# Substitutions in a nanobody against a Campylobacter acetyltransferase

The target is a GNAT family acetyltransferase from Campylobacter, possibly represented here by a single domain. Its site combines an exposed strand, nearby loops and a helical surface bearing both hydrophobic and charged side chains.

Target sequence: MKFIFKHFSSLSVSEFYEIIRLRIKIFVVEQKCAYEECDEKDKDAYFLMVLSDDAQLVGTLRILKRGVSFPQISIGRVAVDARYRGQRIARQMLEAAINFYC

Starting nanobody (VHH): EVQLVESGGGLVQAGGSLRLSCAASGSISSNDILGWYRQAPGKQRVVVASINSEGSSSYSNSVKGRFTISRDNAKNTVYLQMNSLKPEDTAVYYCWLYGYGGLLYWGQGTQVTVSS

A model of the two together, with the target as the first chain:
Amino acid sequence: MKFIFKHFSSLSVSEFYEIIRLRIKIFVVEQKCAYEECDEKDKDAYFLMVLSDDAQLVGTLRILKRGVSFPQISIGRVAVDARYRGQRIARQMLEAAINFYC
Amino acid sequence: EVQLVESGGGLVQAGGSLRLSCAASGSISSNDILGWYRQAPGKQRVVVASINSEGSSSYSNSVKGRFTISRDNAKNTVYLQMNSLKPEDTAVYYCWLYGYGGLLYWGQGTQVTVSS
């Protein structure tokens, strides 16, 4: 498992495509979530990418920094591939994100 | 938007117990996952426990067997019962909520201090 943080401006087109594909699979297809997936906030965000040993994207989240203190950070779009749920990956992703700011 | 307010922290002697509460308000779903993380001074934040909508819970190894997470869906409240407390449990404890659509919220925290 590789945990990679990148700002939107550092994502390749292919990396962002895979992030959006996973988000759509989880939020639109599985959860039937009714709000806009691409909400312009991605452009100012940092992204966590969790890659399997086969270099497949199996987890992602985004981090929005609105200030310099901890309460000014938003973590959202937390998505984990169904095959990897119930494993410690979701906990590791949350820990990585809440510590990324500091 | 969701707001989370923690309470129940304080000073306690080693071996003692505390019960933390976290009240959730706003756009809450019964399917949300709730949990706790803590941060000791100068240390990284560590996820302590989580509980899903069906009552299934998960714990970090450092607290397993000593801490119990529970939820009251009617009150939108999550609890952390902390038993057999040790000085290394001293930290600010934050509740967190993972909501529908992948939205993550957390509160302002409550201080727990365990004296030897």
């Amino acid at each position: 498992m590789k945990f990679i943080f990148k700002h939107f401006s550092s994502l390749s087109v292919s990396e962002f495509y895979e992030i959006i594909r996973l988000r759509i699979k989880i939020f639109v297809v599985e959860q039937k979530c009714a709000y806009e997936e691409c909400d312009e906030k991605d452009k100012d965000a940092y992204f966590l990418m969790v890659l399997s040993d086969d270099a497949q994207l199996v987890g992602t989240l985004r981090i929005l920094k609105r200030g310099v203190s901890f309460p000014q950070i938003s973590i959202g779009r937390v998505a984990v591939d169904a095959r990897y749920r119930g494993q410690r990956i979701a906990r590791q992703m949350l820990e990585a994100a809440i510590n990324f700011y500091c | 938007e969701v707001q989370l307010v923690e309470s129940g922290g304080g000073l306690v002697q080693a071996g003692g117990s505390l019960r933390l509460s976290c009240a959730a308000s706003g756009s809450i779903s019964s399917n949300d996952i709730l949990g706790w993380y803590r941060q000791a001074p100068g240390k990284q934040r560590v996820v302590v426990a989580s509980i899903n909508s069906e009552g299934s819970s998960s714990y970090s190894n450092s607290v397993k067997g000593r801490f119990t997470i529970s939820r009251d869906n009617a009150k939108n409240t999550v609890y952390l019962q902390m038993n057999s407390l040790k000085p290394e449990d001293t930290a600010v404890y934050y509740c967190w909520l993972y909501g529908y659509g992948g939205l993550l919220y957390w509160g302002q925290g409550t201080q727990v201090t365990v004296s030897s």

Numbering is sequential along each chain and follows no antibody scheme. All structures and outcomes here are computed predictions, not measurements.

At the start, the binder's CDR3 pairs with the backbone of target Ile75, Arg77 and Val78. Binder framework residues Tyr37, Arg45, Val47 and Trp106 cover a patch that includes target Phe70, Leu94 and Ile98.

## W96E/G101S/G102A

With W96E/G101S/G102A, predicted binding drops sharply from that of the starting design. No reliable pose emerges. Originally, binder Trp96 rests on target Leu94, while the backbones of the two glycines hydrogen-bond to target Tyr35, Arg77 and Val78. A charge beside leucine and a less flexible loop could both hurt, but their effects cannot be separated.

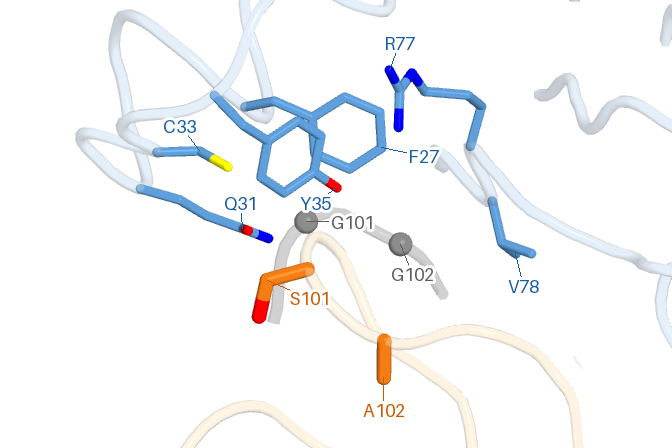
G101S/G102A is overlaid on the earlier pose, with old side chains in gray, new ones in orange and target residues, including Tyr35, Arg77 and Val78, in blue. Dashes in these pictures mark polar contacts in a single prediction; the text counts only contacts that most of the models share.

## L104R

Once L104R is made, the modelled interaction is severely undermined. Binder Leu104 pairs with the backbone of target Ile75 and lies against target Ile75 and Leu94. The arginine variant cannot be placed with confidence, plausibly because these hydrophobic neighbours offer its charge no partner.

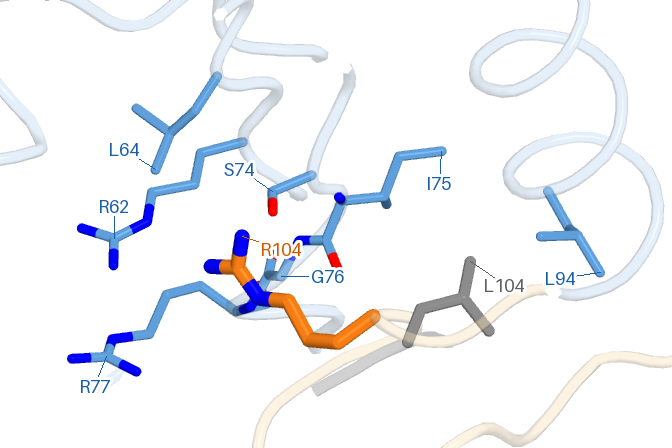
L104R is overlaid on the earlier pose near target Ile75, Arg77 and Leu94.

## L104N

Predicted binding after L104N is worse than that of the starting design. The pose is again uncertain. Asparagine is neutral and close to leucine in size, which suggests that the position needs hydrophobic character as well as a suitable volume.

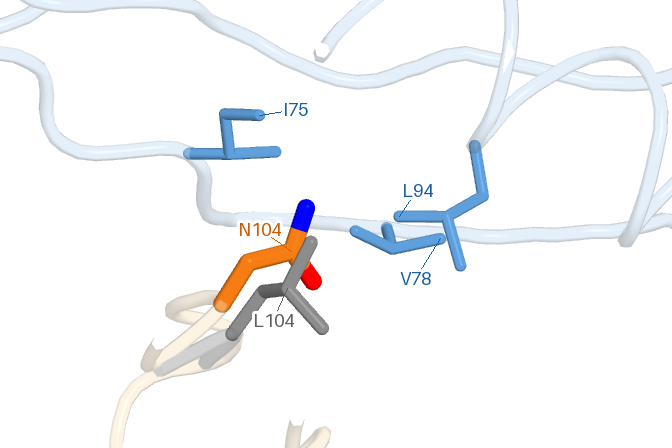
L104N is overlaid on the earlier pose beside target Ile75, Val78 and Leu94.

## Y98R

For the Y98R variant, binding is expected to deteriorate. Binder Tyr98 leans on target Val78 and hydrogen-bonds to its backbone. Arginine can also donate hydrogen bonds, yet it yields no dependable pose, perhaps because a charge fits poorly against valine.

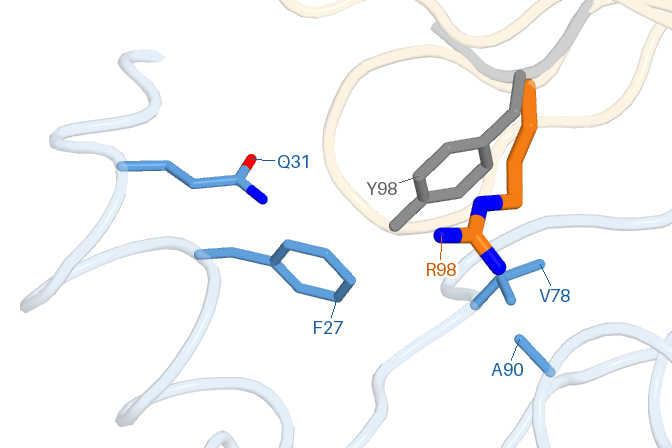
Y98R is overlaid on the earlier pose near target Phe27, Gln31 and Val78.

## W96Y/G101A/G102A

In the prediction, W96Y/G101A/G102A appears to compromise binding. No convincing complex forms, although binder position 96 stays aromatic and each glycine gains only a methyl group. Tyrosine may cover target Leu94 less well, or the alanines may hinder the loop's close approach to the target backbone.

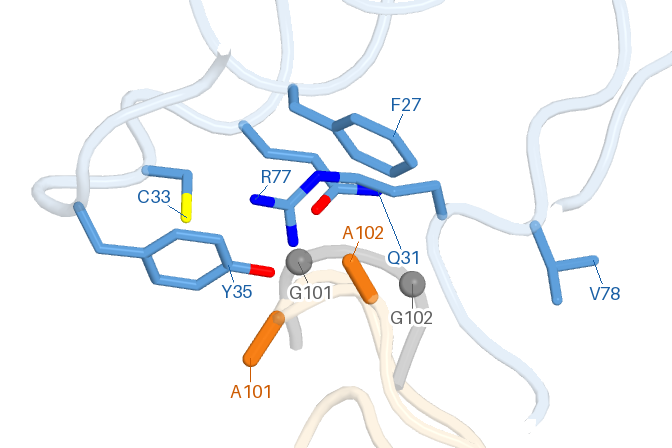
G101A/G102A is overlaid on the earlier pose near target Tyr35, Arg77 and Val78.

## S58D/Y98L/L104V

With S58D/Y98L/L104V, predicted binding rises, and this becomes the best design so far. Binder Ser58 in CDR2 has no stable partner, whereas Asp58 meets target Arg88 and forms a salt bridge with target Arg91.

Binder Leu98 gives up the tyrosine's hydrogen bond but stays on target Val78. Binder Val104 retains the backbone pairing and hydrophobic contacts of leucine. The new charge pair is a likely source of the gain, though no substitution is isolated. All three carry forward.

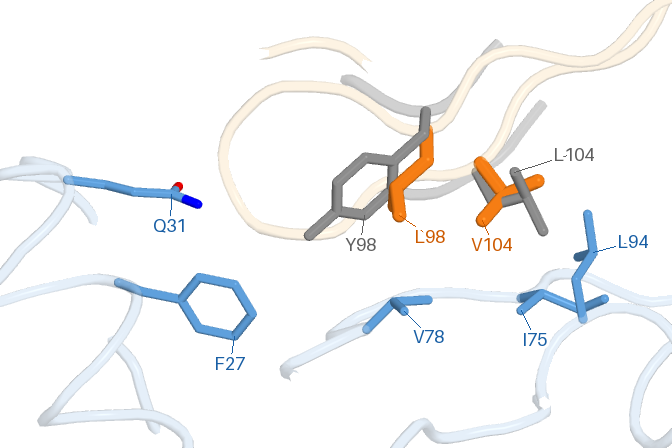
Y98L/L104V is shown with target Ile75, Val78 and Leu94.

## G102I

Once G102I is made, the modelled interaction is weaker than in the best design so far. The backbone hydrogen bonds from binder Gly102 to target Arg77 and Val78 disappear, and isoleucine only grazes target Ile75 and Gly76. Binder Tyr37 and Arg45 also lose target Phe70, suggesting that a branched side chain here disturbs the fit well beyond CDR3.

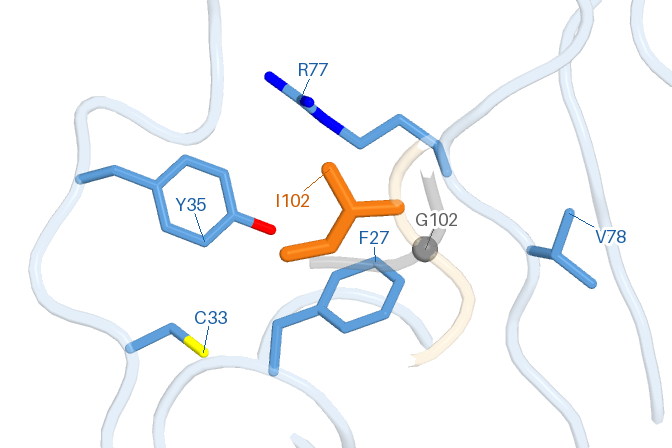
G102I is shown with target Tyr35, Arg77 and Val78.

## D58W

Predicted binding after D58W is far worse than that of the best design so far. The substitution removes the carboxylate that pairs with target Arg91, and no trustworthy pose remains. The starting design docks with serine here, so the bulk of tryptophan probably matters alongside the lost charge.

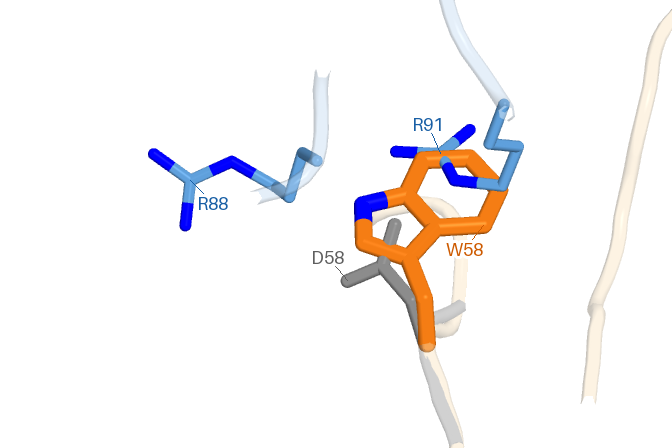
D58W is overlaid on the earlier pose beside target Arg88 and Arg91.

## D58Y/G102E/L103M

For the D58Y/G102E/L103M variant, binding is expected to deteriorate. Binder Tyr58 touches target Arg91 without a salt bridge, and binder Glu102 rests on target Gly76 instead of pairing with target Arg77 and Val78. The pose shifts. Binder Met103 gains backbone pairing with target Ile75, but binder Tyr37 and Arg45 come away from target Phe70.

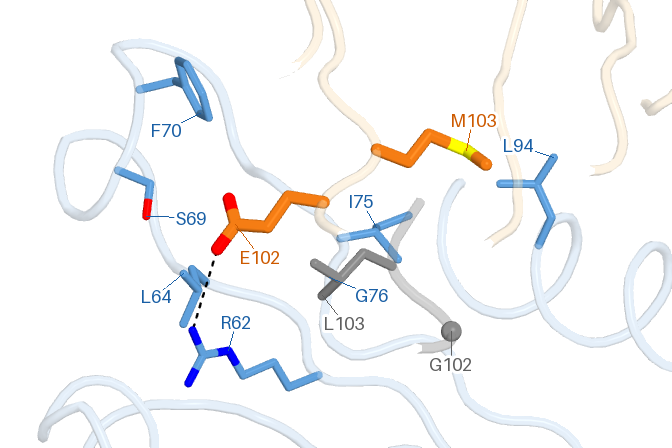
G102E/L103M is shown near target Phe70, Ile75 and Gly76, with the old binder overlaid on the new pose.

## D58Y/G101P/G102F

In the prediction, D58Y/G101P/G102F appears to compromise binding severely. The binder has no well-defined placement. Tyrosine cannot form the salt bridge to target Arg91, proline constrains a backbone that previously hydrogen-bonded to target Gln31 and Tyr35, and phenylalanine adds bulk beside target Arg77 and Val78. Any of these could contribute.

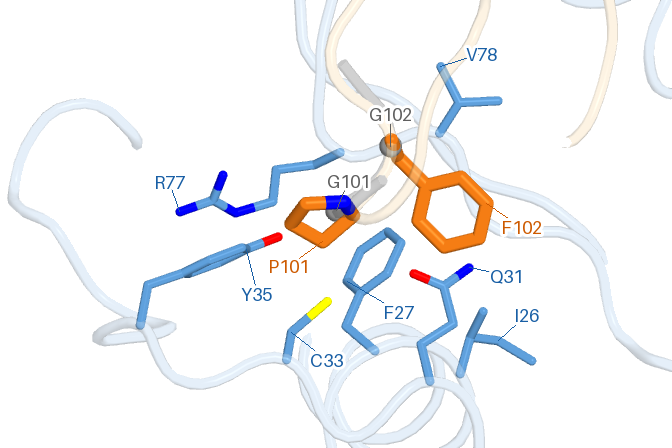
G101P/G102F is overlaid on the earlier pose near target Gln31, Tyr35, Arg77 and Val78.

## Y100N

With Y100N, predicted binding holds about steady, and the substitution is not kept. Binder Asn100 still touches target Cys33 but lacks the tyrosine's hydrogen bond to the backbone of target Lys32. Elsewhere, binder Trp106 trades target Ile73 for Leu94 and Ile98. An aromatic ring seems dispensable at position 100.

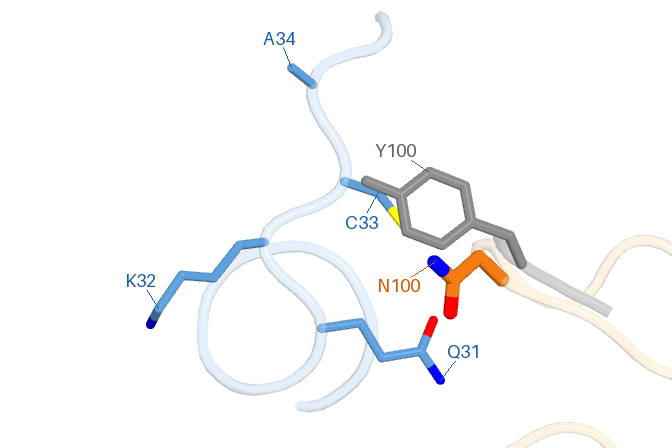
Y100N is shown with target Gln31, Lys32 and Cys33.

## Y59F/G102R/L103E

Once Y59F/G102R/L103E is made, the modelled interaction is roughly preserved, and the best design so far stands. Binder Phe59 loses a backbone hydrogen bond to target Arg91, and binder Arg102 loses the pairing with target Arg77 and Val78.

CDR3 finds other contacts, however. Binder Gly101 pairs with target Val78, binder Tyr100 moves from target Lys32 and Cys33 to Val78 and Val80, and binder Glu103 hydrogen-bonds to target Ser74. This rearrangement may offset the loss of the glycine.

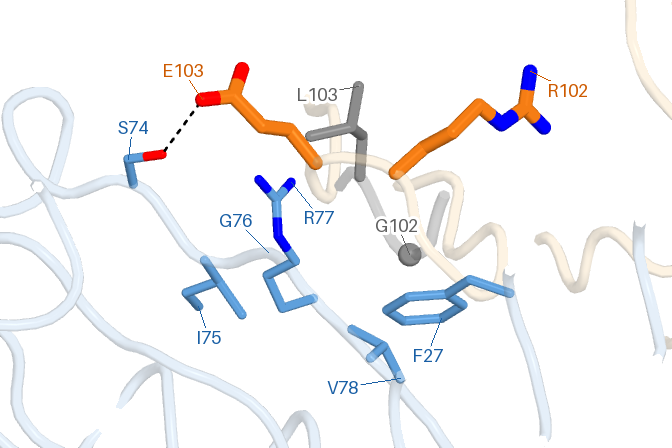
G102R/L103E is shown with target Ser74, Ile75, Arg77 and Val78.

## W96M

Predicted binding after W96M is far worse than that of the best design so far. The complex cannot be modelled reliably. Methionine is hydrophobic but lacks the broad, rigid ring that binder Trp96 sets against target Leu94. That contact alone hardly explains so large a loss, and tryptophan may also support the shape of CDR3.

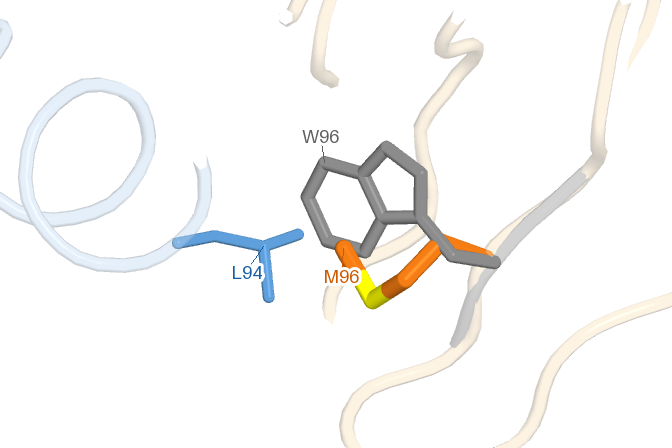
W96M is overlaid on the earlier pose beside target Leu94.

## D58G/G101T/L103F

For the D58G/G101T/L103F variant, binding is expected to deteriorate greatly. No credible pose is found. Binder Gly58 has no side chain to offer target Arg88 and Arg91, threonine may restrict the loop near target Gln31 and Tyr35, and phenylalanine enlarges a residue that only brushed the target. Their individual shares are unknown.

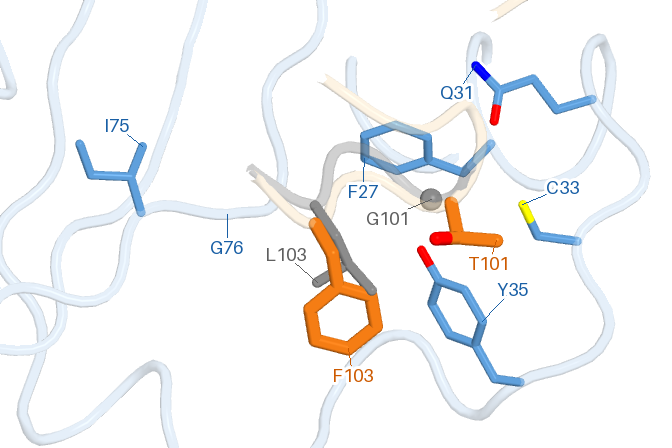
G101T/L103F is overlaid on the earlier pose near target Gln31, Tyr35 and Ile75.

## Y100R

In the prediction, Y100R appears to boost binding, giving a new best design so far. Binder Arg100 keeps the contact with target Cys33 and the hydrogen bond to the backbone of target Lys32, and also reaches the backbone of target Gln31. Its long side chain, rich in hydrogen-bond donors, plausibly suits exposed carbonyls at the end of a helix.

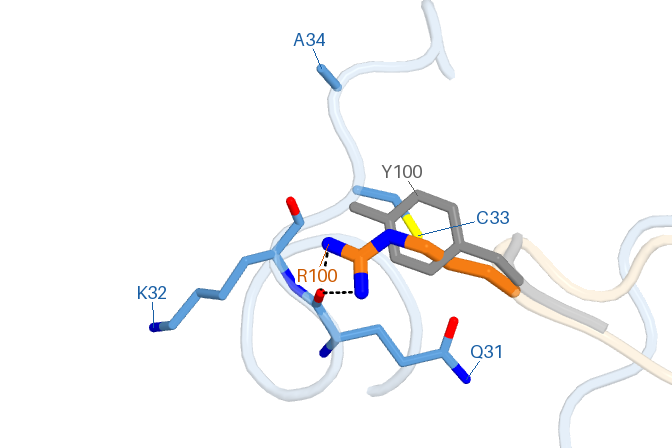
Y100R is shown with target Gln31, Lys32 and Cys33.

## D58F/Y59W/R100D

With D58F/Y59W/R100D, predicted binding drops steeply. The binder's placement becomes uncertain. Bulky aromatics replace the acid that pairs with target Arg91 and the tyrosine next to it. Meanwhile, binder Asp100 cannot donate hydrogen bonds from its side chain to the backbone of target Gln31 and Lys32, so both regions may suffer.

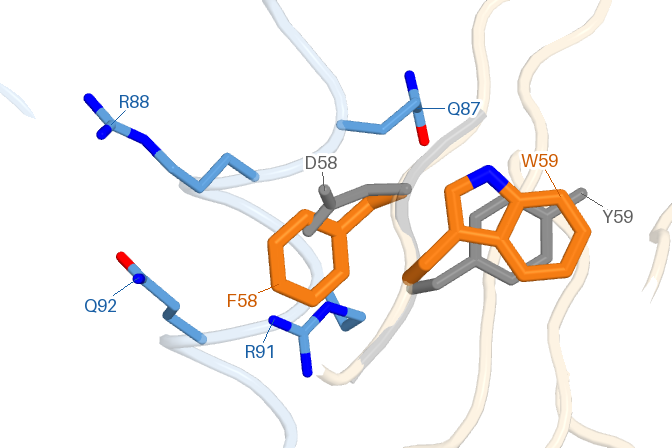
D58F/Y59W is overlaid on the earlier pose near target Gln87, Arg88 and Arg91.

## I33V/I51D/G101E

Once I33V/I51D/G101E is made, the modelled interaction is undermined. Binder positions 33 and 51 lose touch with target Gln87. Binder Glu101 lies against target Tyr35 and pairs with the backbone of target Arg77, but binder Arg100 leaves target Cys33, and binder Val47 and Tyr59 lose backbone hydrogen bonds to target Arg91. Aspartate at the usually buried position 51 may also unsettle CDR2.

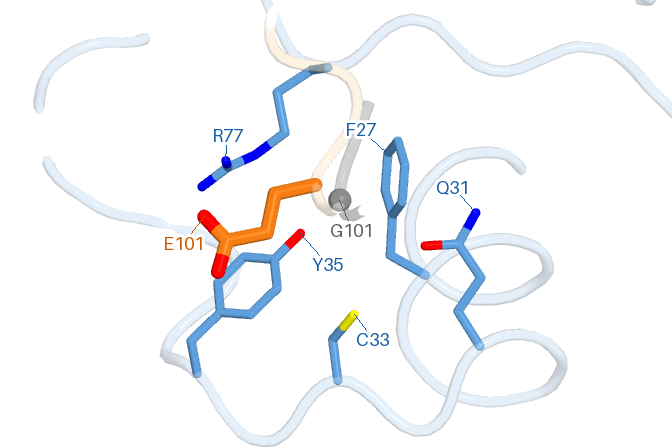
G101E is shown with target Gln31, Tyr35 and Arg77.

## E54G/G101R/L103N

Predicted binding after E54G/G101R/L103N is better than that of the best design so far, and all three substitutions carry forward. Binder Arg101 keeps the glycine's backbone hydrogen bond to target Gln31 and extends along target Phe27, Tyr35 and Arg77. It hydrogen-bonds to the backbone of target Glu36 and forms a salt bridge with target Glu37, apparently outweighing the nearby positive charge of target Arg77.

Binder position 54 has no stable contact before or after. Binder Asn103 gives up the leucine's contact with target Tyr35 and only skims the surface. Arg101 is thus a plausible contributor, but it is not tested alone.

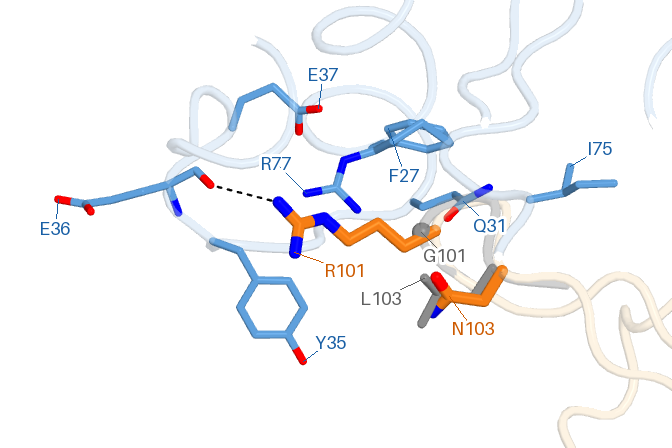
G101R/L103N is shown with target Phe27, Tyr35, Glu36, Glu37 and Arg77.

## D58N/R100Y/R101G

For the D58N/R100Y/R101G variant, binding is expected to deteriorate. Binder Asn58 hydrogen-bonds to target Arg91 but cannot reproduce the aspartate's salt bridges with target Arg88 and Arg91. Binder Gly101 retains only its backbone bond to target Gln31. Binder Tyr100 regains a hydrogen bond to target Lys32, seemingly too little to make up for the lost charge pairs and packing.

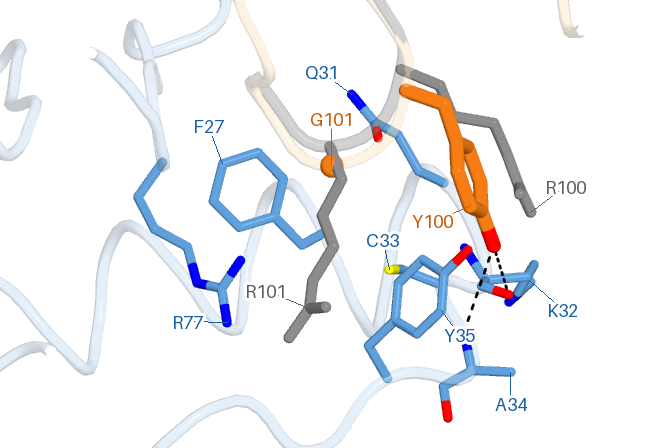
R100Y/R101G is shown with target Phe27, Gln31, Lys32 and Tyr35.

## E54G/S58D/Y98L/Y100R/G101R/L103N/L104V

The best design overall combines S58D/Y98L/L104V, Y100R and E54G/G101R/L103N. It is predicted to bind far better than the starting nanobody, and its interface is modelled with confidence.

Final sequence: EVQLVESGGGLVQAGGSLRLSCAASGSISSNDILGWYRQAPGKQRVVVASINSGGSSDYSNSVKGRFTISRDNAKNTVYLQMNSLKPEDTAVYYCWLLGRRGNVYWGQGTQVTVSS

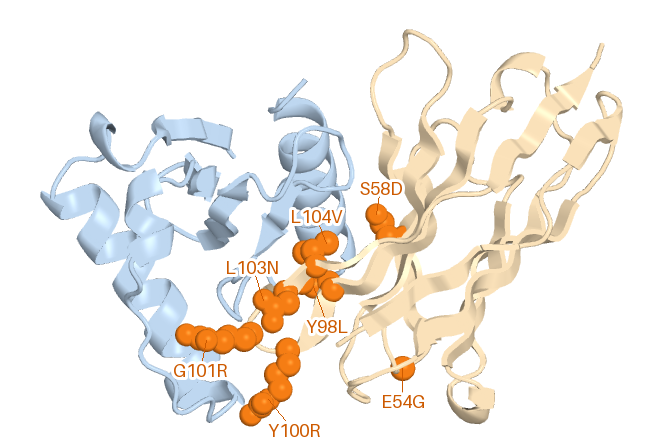
The whole final complex shows the target in pale blue and the binder in pale orange, with side chains that differ from the start as orange spheres.

## What this target wants from a binder

The predictions favor a hydrophobic centre, with binder Trp96 on target Leu94, leucine or tyrosine at binder position 98 on target Val78, and valine or leucine at binder position 104 on target Ile75. Binder Tyr37, Arg45, Val47 and Trp106 cover the adjoining patch, though they are never varied. Binder positions 102 and 104 pair with the target backbone. Glycine is the safest choice at 102, where arginine breaks even only in a combined variant with rearranged loop contacts.

Around this centre, the favored designs carry complementary polar side chains. Binder Asp58 faces target Arg88 and Arg91, and binder Arg101 reaches past target Phe27 and Tyr35 to Glu37. Arginine is also favored at binder position 100, although in the final complex it keeps only its contact with target Cys33.

The predictions argue against replacing binder Trp96, putting arginine at 98, placing polar or charged residues at 104, introducing isoleucine at 102, or exchanging the acid at 58 for a bulky aromatic.